The binder covers a largely helical face of a heavy-metal-associated domain-containing protein from Rhodoferax sp., where small nonpolar side chains lie beside a polar, partly charged rim. Every structure and binding outcome here comes from computation, not measurement.

Target sequence, possibly one domain of the protein: MTGLSDSQLKTLQNAGNLPTVIQLKVDGITGCGCVLGIKKALNVLYGVHDVDVKMSAGQVVVQGKGENMTQEKLASALRVAGFSVDQKYTEPSR

Starting nanobody, numbered sequentially along the chain: QVQLVESGGGLVQPGGSLRLSCVASGFTSSAYLDNWFRQAPGKEREFVAGVLSIGGDTYYADSVKGRFTVSRDDAKNTVYLQMNSLKPEDTGVYYCKRVDLFNFEELWGQGTQVTVSS

A model of the two together, with the target as the first chain:
């Protein structure tokens, strides 16, 4: 069994198969309950596929697809769920 | 006790418009996400649109973006789905669903039928 060629991988990437990655800074992540709450609040949003919470860094890494995968929309859901989201890291690279 | 009731469905021609309503009663939580889902015959329920209880941010499935608008009237505890430029593929039963963002309990309405055909 052979893997995909480099050209085939680039074609898949160019066709939009790569997930969008958004990083959020969330203040006061202080235990498993906060981690679970963050994951659930984001996972109910359309387009969110995976949520990783780095508790010591206060960082939340979200992977997904679609036009709802933006800093603003993800942060809004967290804020409604009662989490403080820092807007300083809002400029994803091109 | 807590109920969601949809209304506003009907028969409409392609290119037409409908406005659906979902009235919530008996609910006291302030932090929730209200969603519209739809189900065509023989298919799974699919997400259509959603709106947060606070701040008003909205979320749309790709297939309806630009044609549908979800909104809230807090005084009436009602969520609306304005559907414009309707297509036959929009046909289905439309359900509203509320997700409590503190305890993640889900509540579904009973649905309202939307039929788009000539």
């Amino acid at each position: 069994m052979t893997g995909l060629s480099d050209s085939q991988l680039k074609t898949l990437q160019n066709a939009g198969n790569l997930p969008t990655v958004i990083q959020l800074k969330v203040d006061g992540i202080t235990g498993c309950g906060c981690v679970l709450g963050i994951k659930k609040a984001l996972n109910v949003l359309y387009g969110v596929h995976d949520v990783d919470v780095k508790m010591s860094a206060g960082q939340v890494v979200v992977q997904g697809k679609g036009e709802n995968m933006t800093q603003e929309k993800l942060a809004s859901a967290l804020r409604v769920a009662g989490f403080s989201v820092d807007q300083k890291y809002t400029e994803p690279s091109r | 006790q807590v109920q969601l009731v949809e209304s506003g469905g009907g028969l409409v021609q392609p290119g037409g418009s409908l406005r659906l309503s979902c009235v919530a009663s008996g609910f006291t939580s302030s932090a929730y996400l209200d969603n519209w889902f739809r189900q065509a015959p023989g298919k799974e329920r699919e997400f259509v649109a959603g709106v947060l209880s606070i701040g008003g941010d909205t979320y749309y499935a790709d297939s309806v973006k630009g044609r549908f608008t979800v909104s809230r009237d807090d005084a009436k505890n009602t969520v609306y789905l304005q559907m414009n430029s309707l297509k036959p593929e929009d046909t289905g039963v439309y359900y509203c669903k509320r997700v409590d963002l503190f305890n993640f309990e889900e509540l579904w309405g009973q649905g309202t039928q939307v039929t788009v055909s000539s």

The nanobody's Leu52, Leu101 and Phe104 lie against two target helices, while its Tyr59 reaches the target's Leu45, Asn68 and Lys73. Each variant is built from and compared with the reference, the best design so far. Substitutions always refer to the binder.

## Variant 1

Q: Is S53D+Y59H predicted to improve on the reference?

A: No, it is a large step backward, with no reliable binding geometry. In CDR2, Ser53 only grazed the target's Val80, but Tyr59 rested against Leu45, Asn68 and Lys73 and hydrogen-bonded to the Lys73 backbone. Histidine may be too short to do the same, though the new charge at 53 could also contribute.

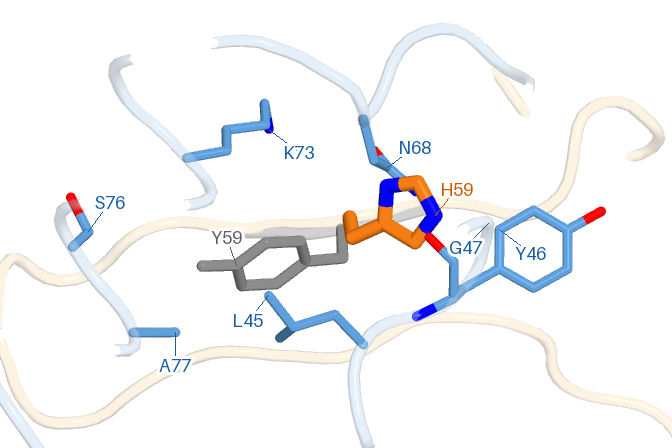
Y59H is overlaid on the earlier pose near target Leu45, Asn68 and Lys73, with the old side chain gray, the new one orange and target residues blue. The close-ups each come from a single predicted structure, whose polar contacts are dashed; the text counts only contacts that most of the models share.

## Variant 2

Q: Is Y59D+F104Q expected to bind the target worse?

A: Yes, far worse, and its placement is uncertain. Besides Tyr59, it removes CDR3's Phe104, which covered the target's Lys40 and Ala41. Trading both rings for smaller polar groups probably sacrifices buried surface.

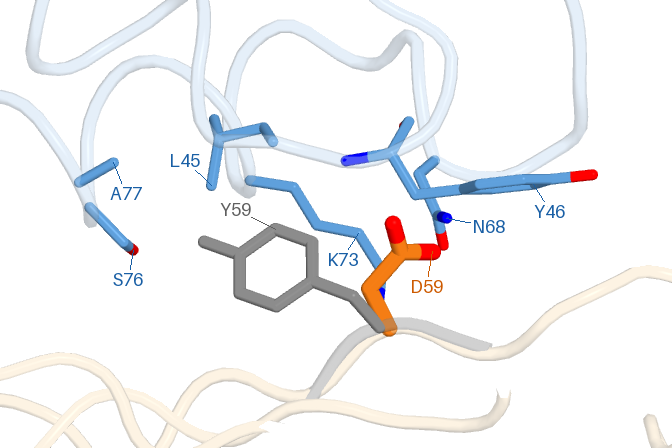
Y59D is overlaid on the earlier pose near target Leu45, Asn68 and Lys73.

## Variant 3

Q: Is predicted binding better after L101F+F102H, or not?

A: Better, yes, and this becomes the reference. In CDR3, Leu101 touched the target's Val80 and Ala81; Phe101 also reaches Ala41, Val44 and Ala77, although the binder's Ile54 loses contact with Val80. A broad ring plausibly suits this floor of small hydrophobic residues. Position 102 makes no lasting contact before or after, but its effect is not isolated.

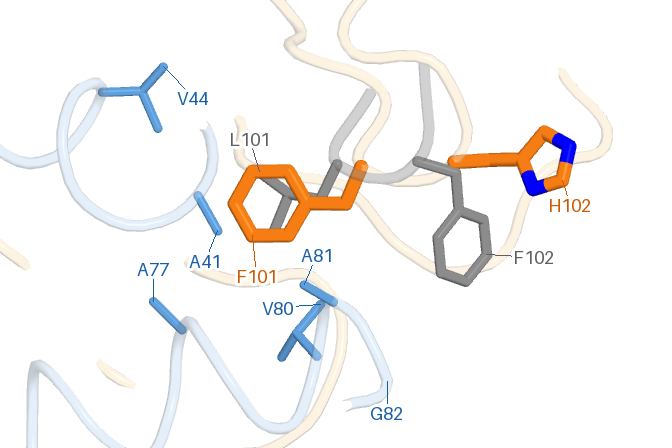
L101F+F102H is shown with target Ala41, Val44, Ala77, Val80 and Ala81.

## Variant 4

Q: Does L52I+Y59D+F101Y improve on the reference in the prediction?

A: No, it falls far behind, with no dependable pose. Leu52 in CDR2 lay against the target's Ser76, Ala77 and Val80, and isoleucine branches differently. Tyr101 could push a hydroxyl into a nonpolar patch, and the ring at 59 is gone again. Any of these might be responsible.

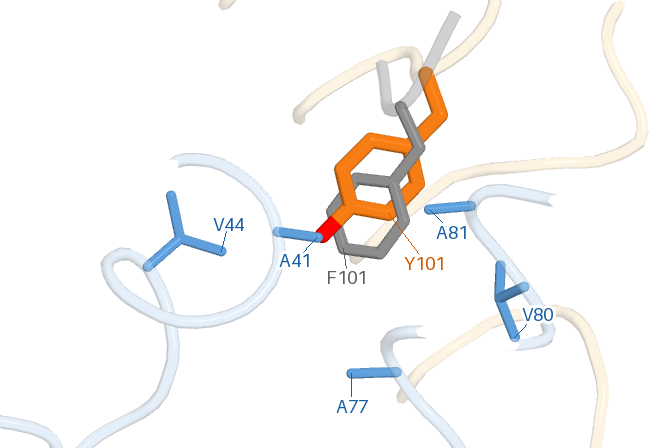
F101Y is overlaid on the earlier pose near target Ala41, Val44 and Val80.

## Variant 5

Q: Is Y59M+F101T+F104E predicted to bind worse?

A: Yes, much worse, and it cannot be placed with confidence. Three contacting aromatic rings disappear together. Threonine is probably too small to span the target's Ala41 and Val80, and glutamate brings a charge to where Phe104 covered Ala41.

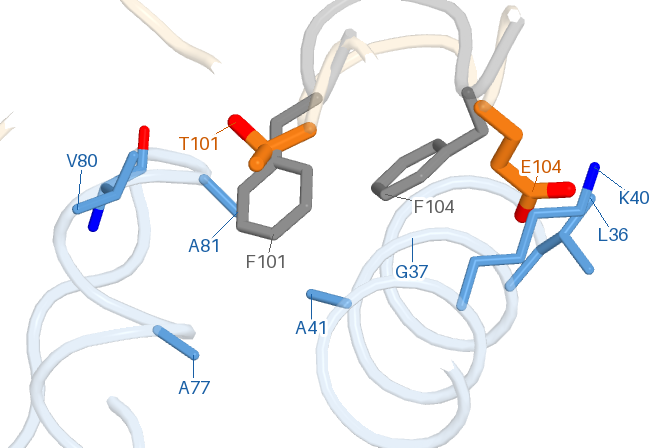
F101T+F104E is overlaid on the earlier pose near target Lys40, Ala41 and Val80.

## Variant 6

Q: Does N35D+L52I+F104Y give better computed binding, or not?

A: It does not. It is far worse, with no trustworthy pose. Asn35 in CDR1 had no stable target contact, while Leu52 and Phe104 both sat against the helices. The substitutions look conservative, yet an added charge, a shifted branch or an extra hydroxyl could each upset a close fit.

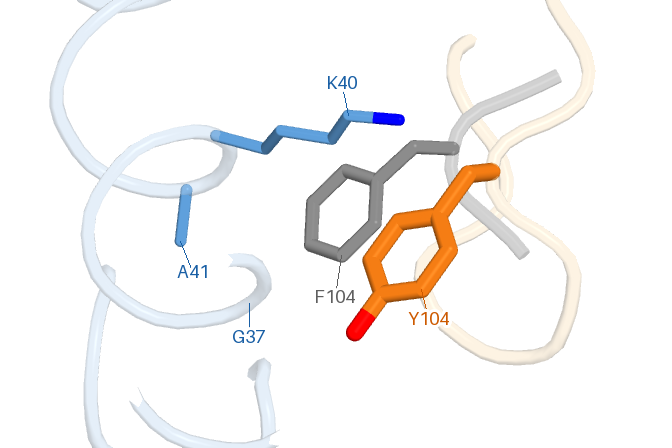
F104Y is overlaid on the earlier pose near target Gly37, Lys40 and Ala41.

## Variant 7

Q: Is S53G+Y59M a predicted improvement?

A: No, a step backward. Met59 still touches the target's Leu45 and Asn68 but loses both the packing and the hydrogen bond at Lys73, so hydrophobicity alone seems insufficient here. Gly53 gives up a marginal Val80 contact and may also loosen the loop.

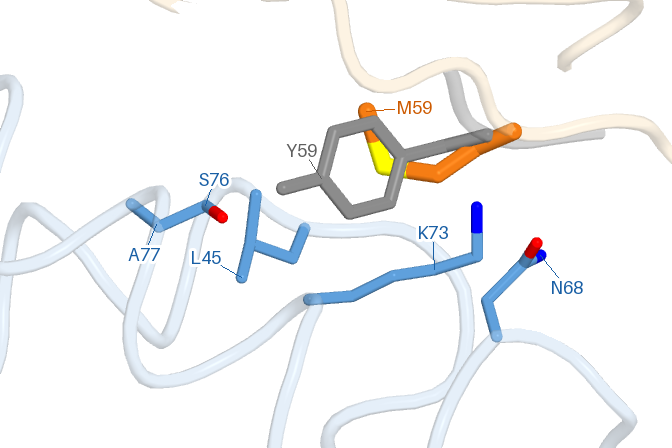
Y59M is shown with target Leu45, Asn68 and Lys73.

## Variant 8

Q: Is N35Q+D57I+T58S expected to bind worse?

A: No, better, and all three substitutions carry forward. The longer Gln35 gains a hydrogen bond to the target's Val44 backbone. In CDR2, Ile57 gives up aspartate's hydrogen bond to Ser76 but lies against Glu72, Lys73 and Ser76, perhaps covering their carbon atoms while removing an acid near Glu72. Ser58 keeps threonine's backbone hydrogen bond to Lys73.

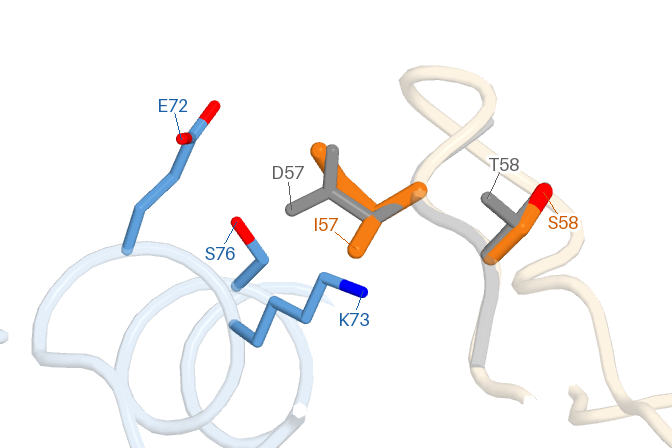
D57I+T58S is shown with target Glu72, Lys73 and Ser76.

## Variant 9

Q: Is modelled binding better after S58W+Y59Q, or not?

A: Not better; it is far worse. Trp58 retains the backbone bond to the target's Lys73, but Gln59, like methionine, keeps Leu45 and Asn68 while losing Lys73. The binder's Ala61 also leaves the target's Tyr46, and a new contact between binder Val99 and target Val44 evidently does not compensate.

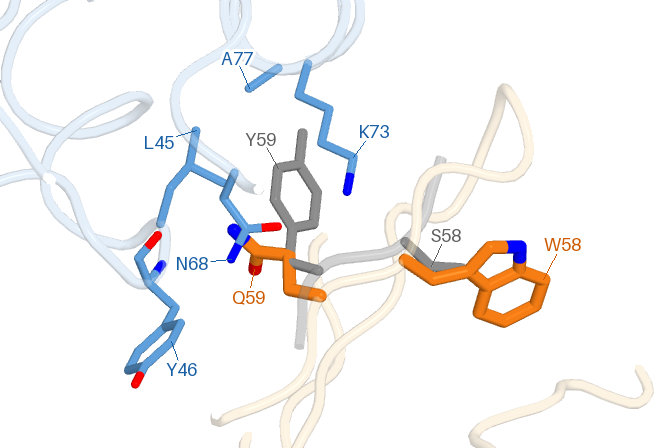
S58W+Y59Q is shown with target Leu45, Tyr46, Asn68 and Lys73.

## Variant 10

Q: Is A31E+K97R predicted to outdo the reference?

A: No, it is a large setback. Residue 31 in CDR1 still touches the target's Val80, and residue 97 in CDR3 still only brushes Val44, so the contacts do not explain it. A carboxylate against valine is one possible cost.

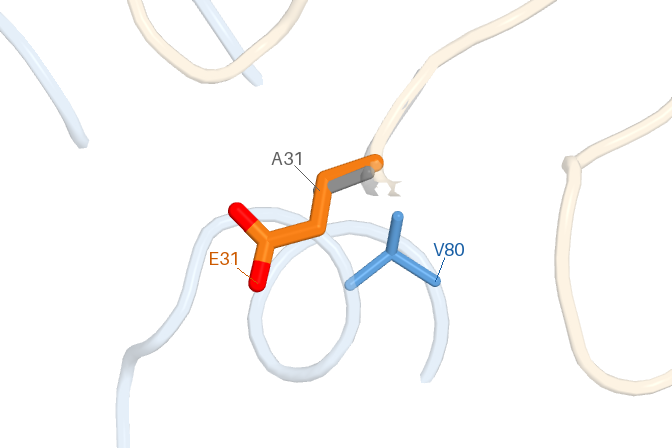
A31E is shown with target Val80.

## Variant 11

Q: Is Q35N+S58T predicted to bind worse?

A: No, about equally, and the reference stays. The hydrogen bond from 35 to the target's Val44 vanishes, as do contacts from binder Leu33 to Val44 and binder Phe104 to Gly37. Thr58 keeps the backbone bond to Lys73. Because this undoes two substitutions of variant 8 at no clear cost, D57I probably supplied most of that gain.

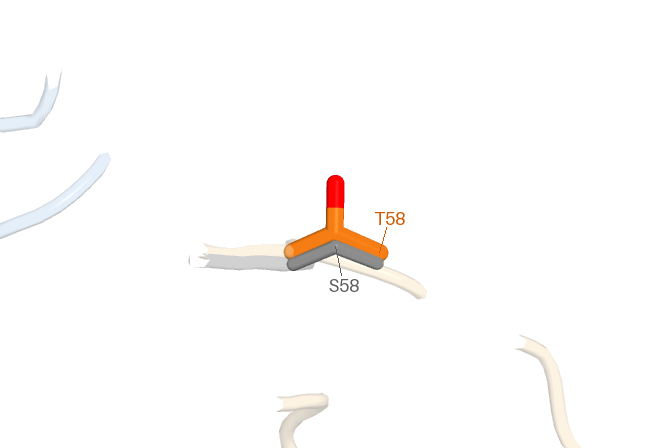
S58T is shown, with no target residue close enough to draw.

## Variant 12

Q: Is binding expected to be better after S53N+I57L+S58H, or not?

A: It is not; it is much worse. Asn53 still skims the target's Val80, Leu57 meets Glu72, Lys73 and Ser76 as isoleucine did, and His58 keeps the backbone bond. The contacts offer no explanation, though side-chain shape may affect how CDR2 sits.

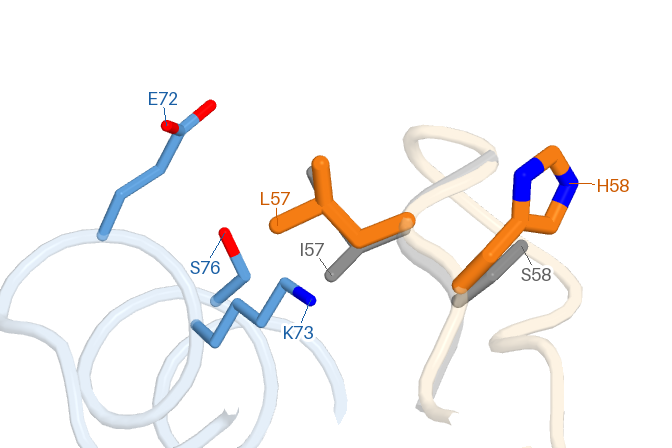
I57L+S58H is shown with target Glu72, Lys73 and Ser76.

## Variant 13

Q: Is L33Q+L52F+F101M an improvement in the model?

A: No, it is far poorer, with no credible pose. CDR1's Leu33, which lay against the target's Val44, turns polar. Phe52 may crowd the helix around Ala77, and Met101 lacks the ring's broad face. Their effects cannot be separated.

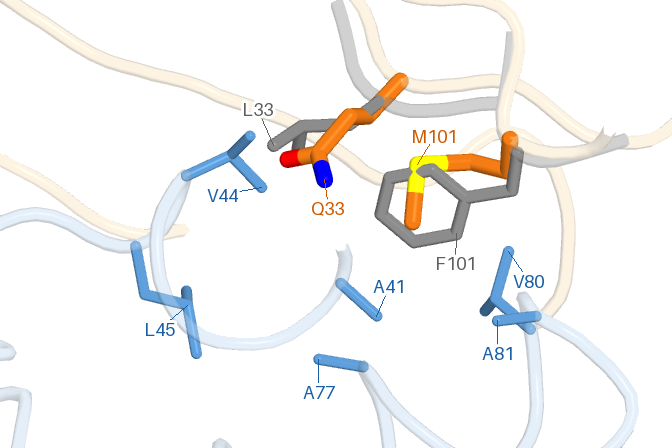
L33Q+F101M is shown with target Ala41, Val44 and Val80.

## Variant 14

Q: Is Y59F+F101P+F104Y expected to bind worse?

A: Yes, far worse, and the binder shifts. Phe59, lacking the hydroxyl, keeps the target's Leu45 and Asn68 but loses Lys73. Pro101 makes no lasting contact, and Tyr104 keeps Gly37 and Lys40 but loses Ala41. The binder's Ile57 and Ala61 also leave Ser76 and Tyr46, respectively. Uncovering the hydrophobic patch is a likely contributor.

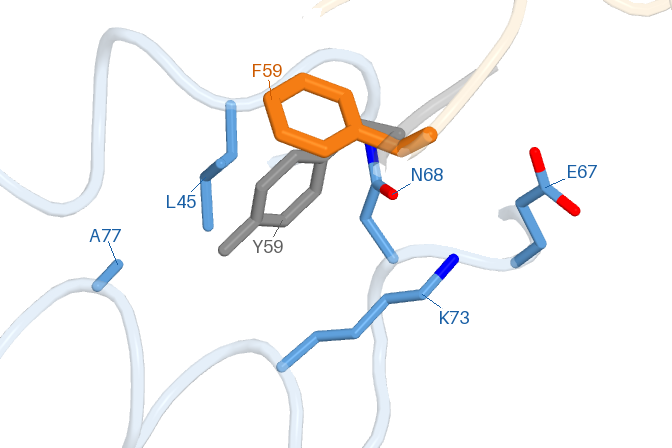
Y59F is shown with target Leu45, Asn68 and Lys73.

## Variant 15

Q: Is predicted binding better after L33N+G56D+F101L, or not?

A: No, it is much worse, and the pose is unresolved. Leu101 covered less of the target than phenylalanine but was tolerated in the starting design. Suspicion therefore also falls on polar Asn33, replacing a contact with the target's Val44, and on Asp56, replacing a noncontacting glycine that may help CDR2 turn.

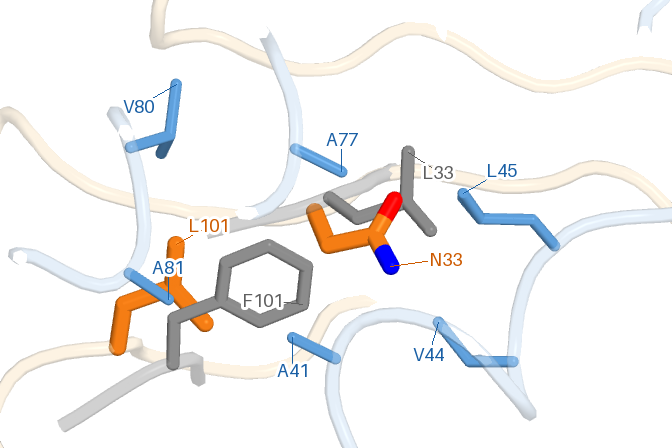
L33N+F101L is overlaid on the earlier pose near target Ala41, Val44 and Val80.

## Variant 16

Q: Is L52R+I57D predicted to improve on the reference?

A: No, it is a large step backward, without a reliable pose. Asp57 replaces the isoleucine against the target's Glu72, Lys73 and Ser76, but earlier designs docked with it. The likelier disruption is Arg52, long and charged where leucine met Ser76, Ala77 and Val80.

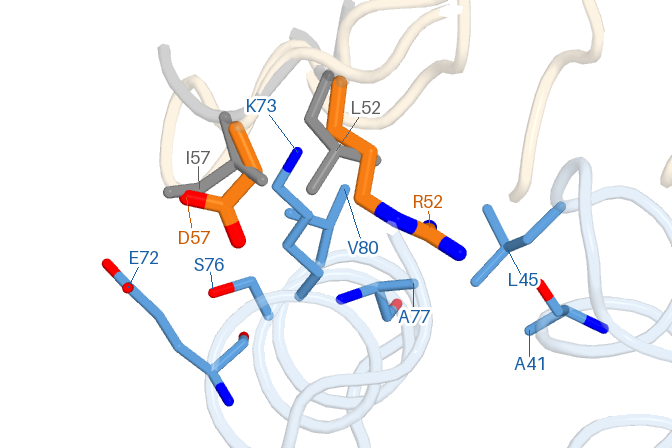
L52R+I57D is overlaid on the earlier pose near target Glu72, Ser76, Ala77 and Val80.

## The resulting design

The best design is variant 8, carrying N35Q+D57I+T58S+L101F+F102H. It has a confidently modelled interface and is predicted to bind far better than the start.

Final sequence: QVQLVESGGGLVQPGGSLRLSCVASGFTSSAYLDQWFRQAPGKEREFVAGVLSIGGISYYADSVKGRFTVSRDDAKNTVYLQMNSLKPEDTGVYYCKRVDFHNFEELWGQGTQVTVSS

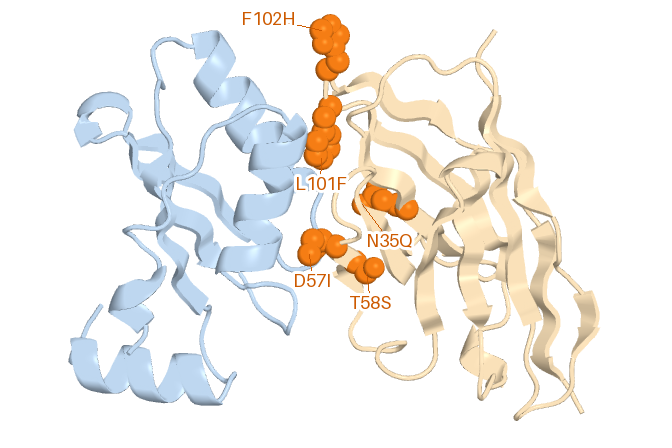
The final complex shows the target in pale blue, the binder in pale orange and side chains that differ from the start as orange spheres.

## What the target wants

The predictions favor nonpolar cover for the target's helices: phenylalanine at binder position 101 across Ala41, Val44, Ala77, Val80 and Ala81, flanked by the binder's Ala31, Leu33, Leu52 and Phe104. At the rim, they favor isoleucine at 57 and tyrosine at 59, which offers both a ring and a hydrogen bond to the target's Lys73 backbone. Position 58 bonds through its backbone and accepts serine or threonine, while the hydrogen bond from binder Gln35 appears dispensable. In the framework, Phe47 and Ala61 meet the target's Tyr46, Tyr60 bonds to Asn68, and Lys65 pairs with Glu67.

The predictions disfavor replacing Tyr59, putting rings at 58, and bringing charged or polar groups against the hydrophobic patch. These substitutions were always tried alongside others, so the overall pattern is firmer than the verdict on any single one.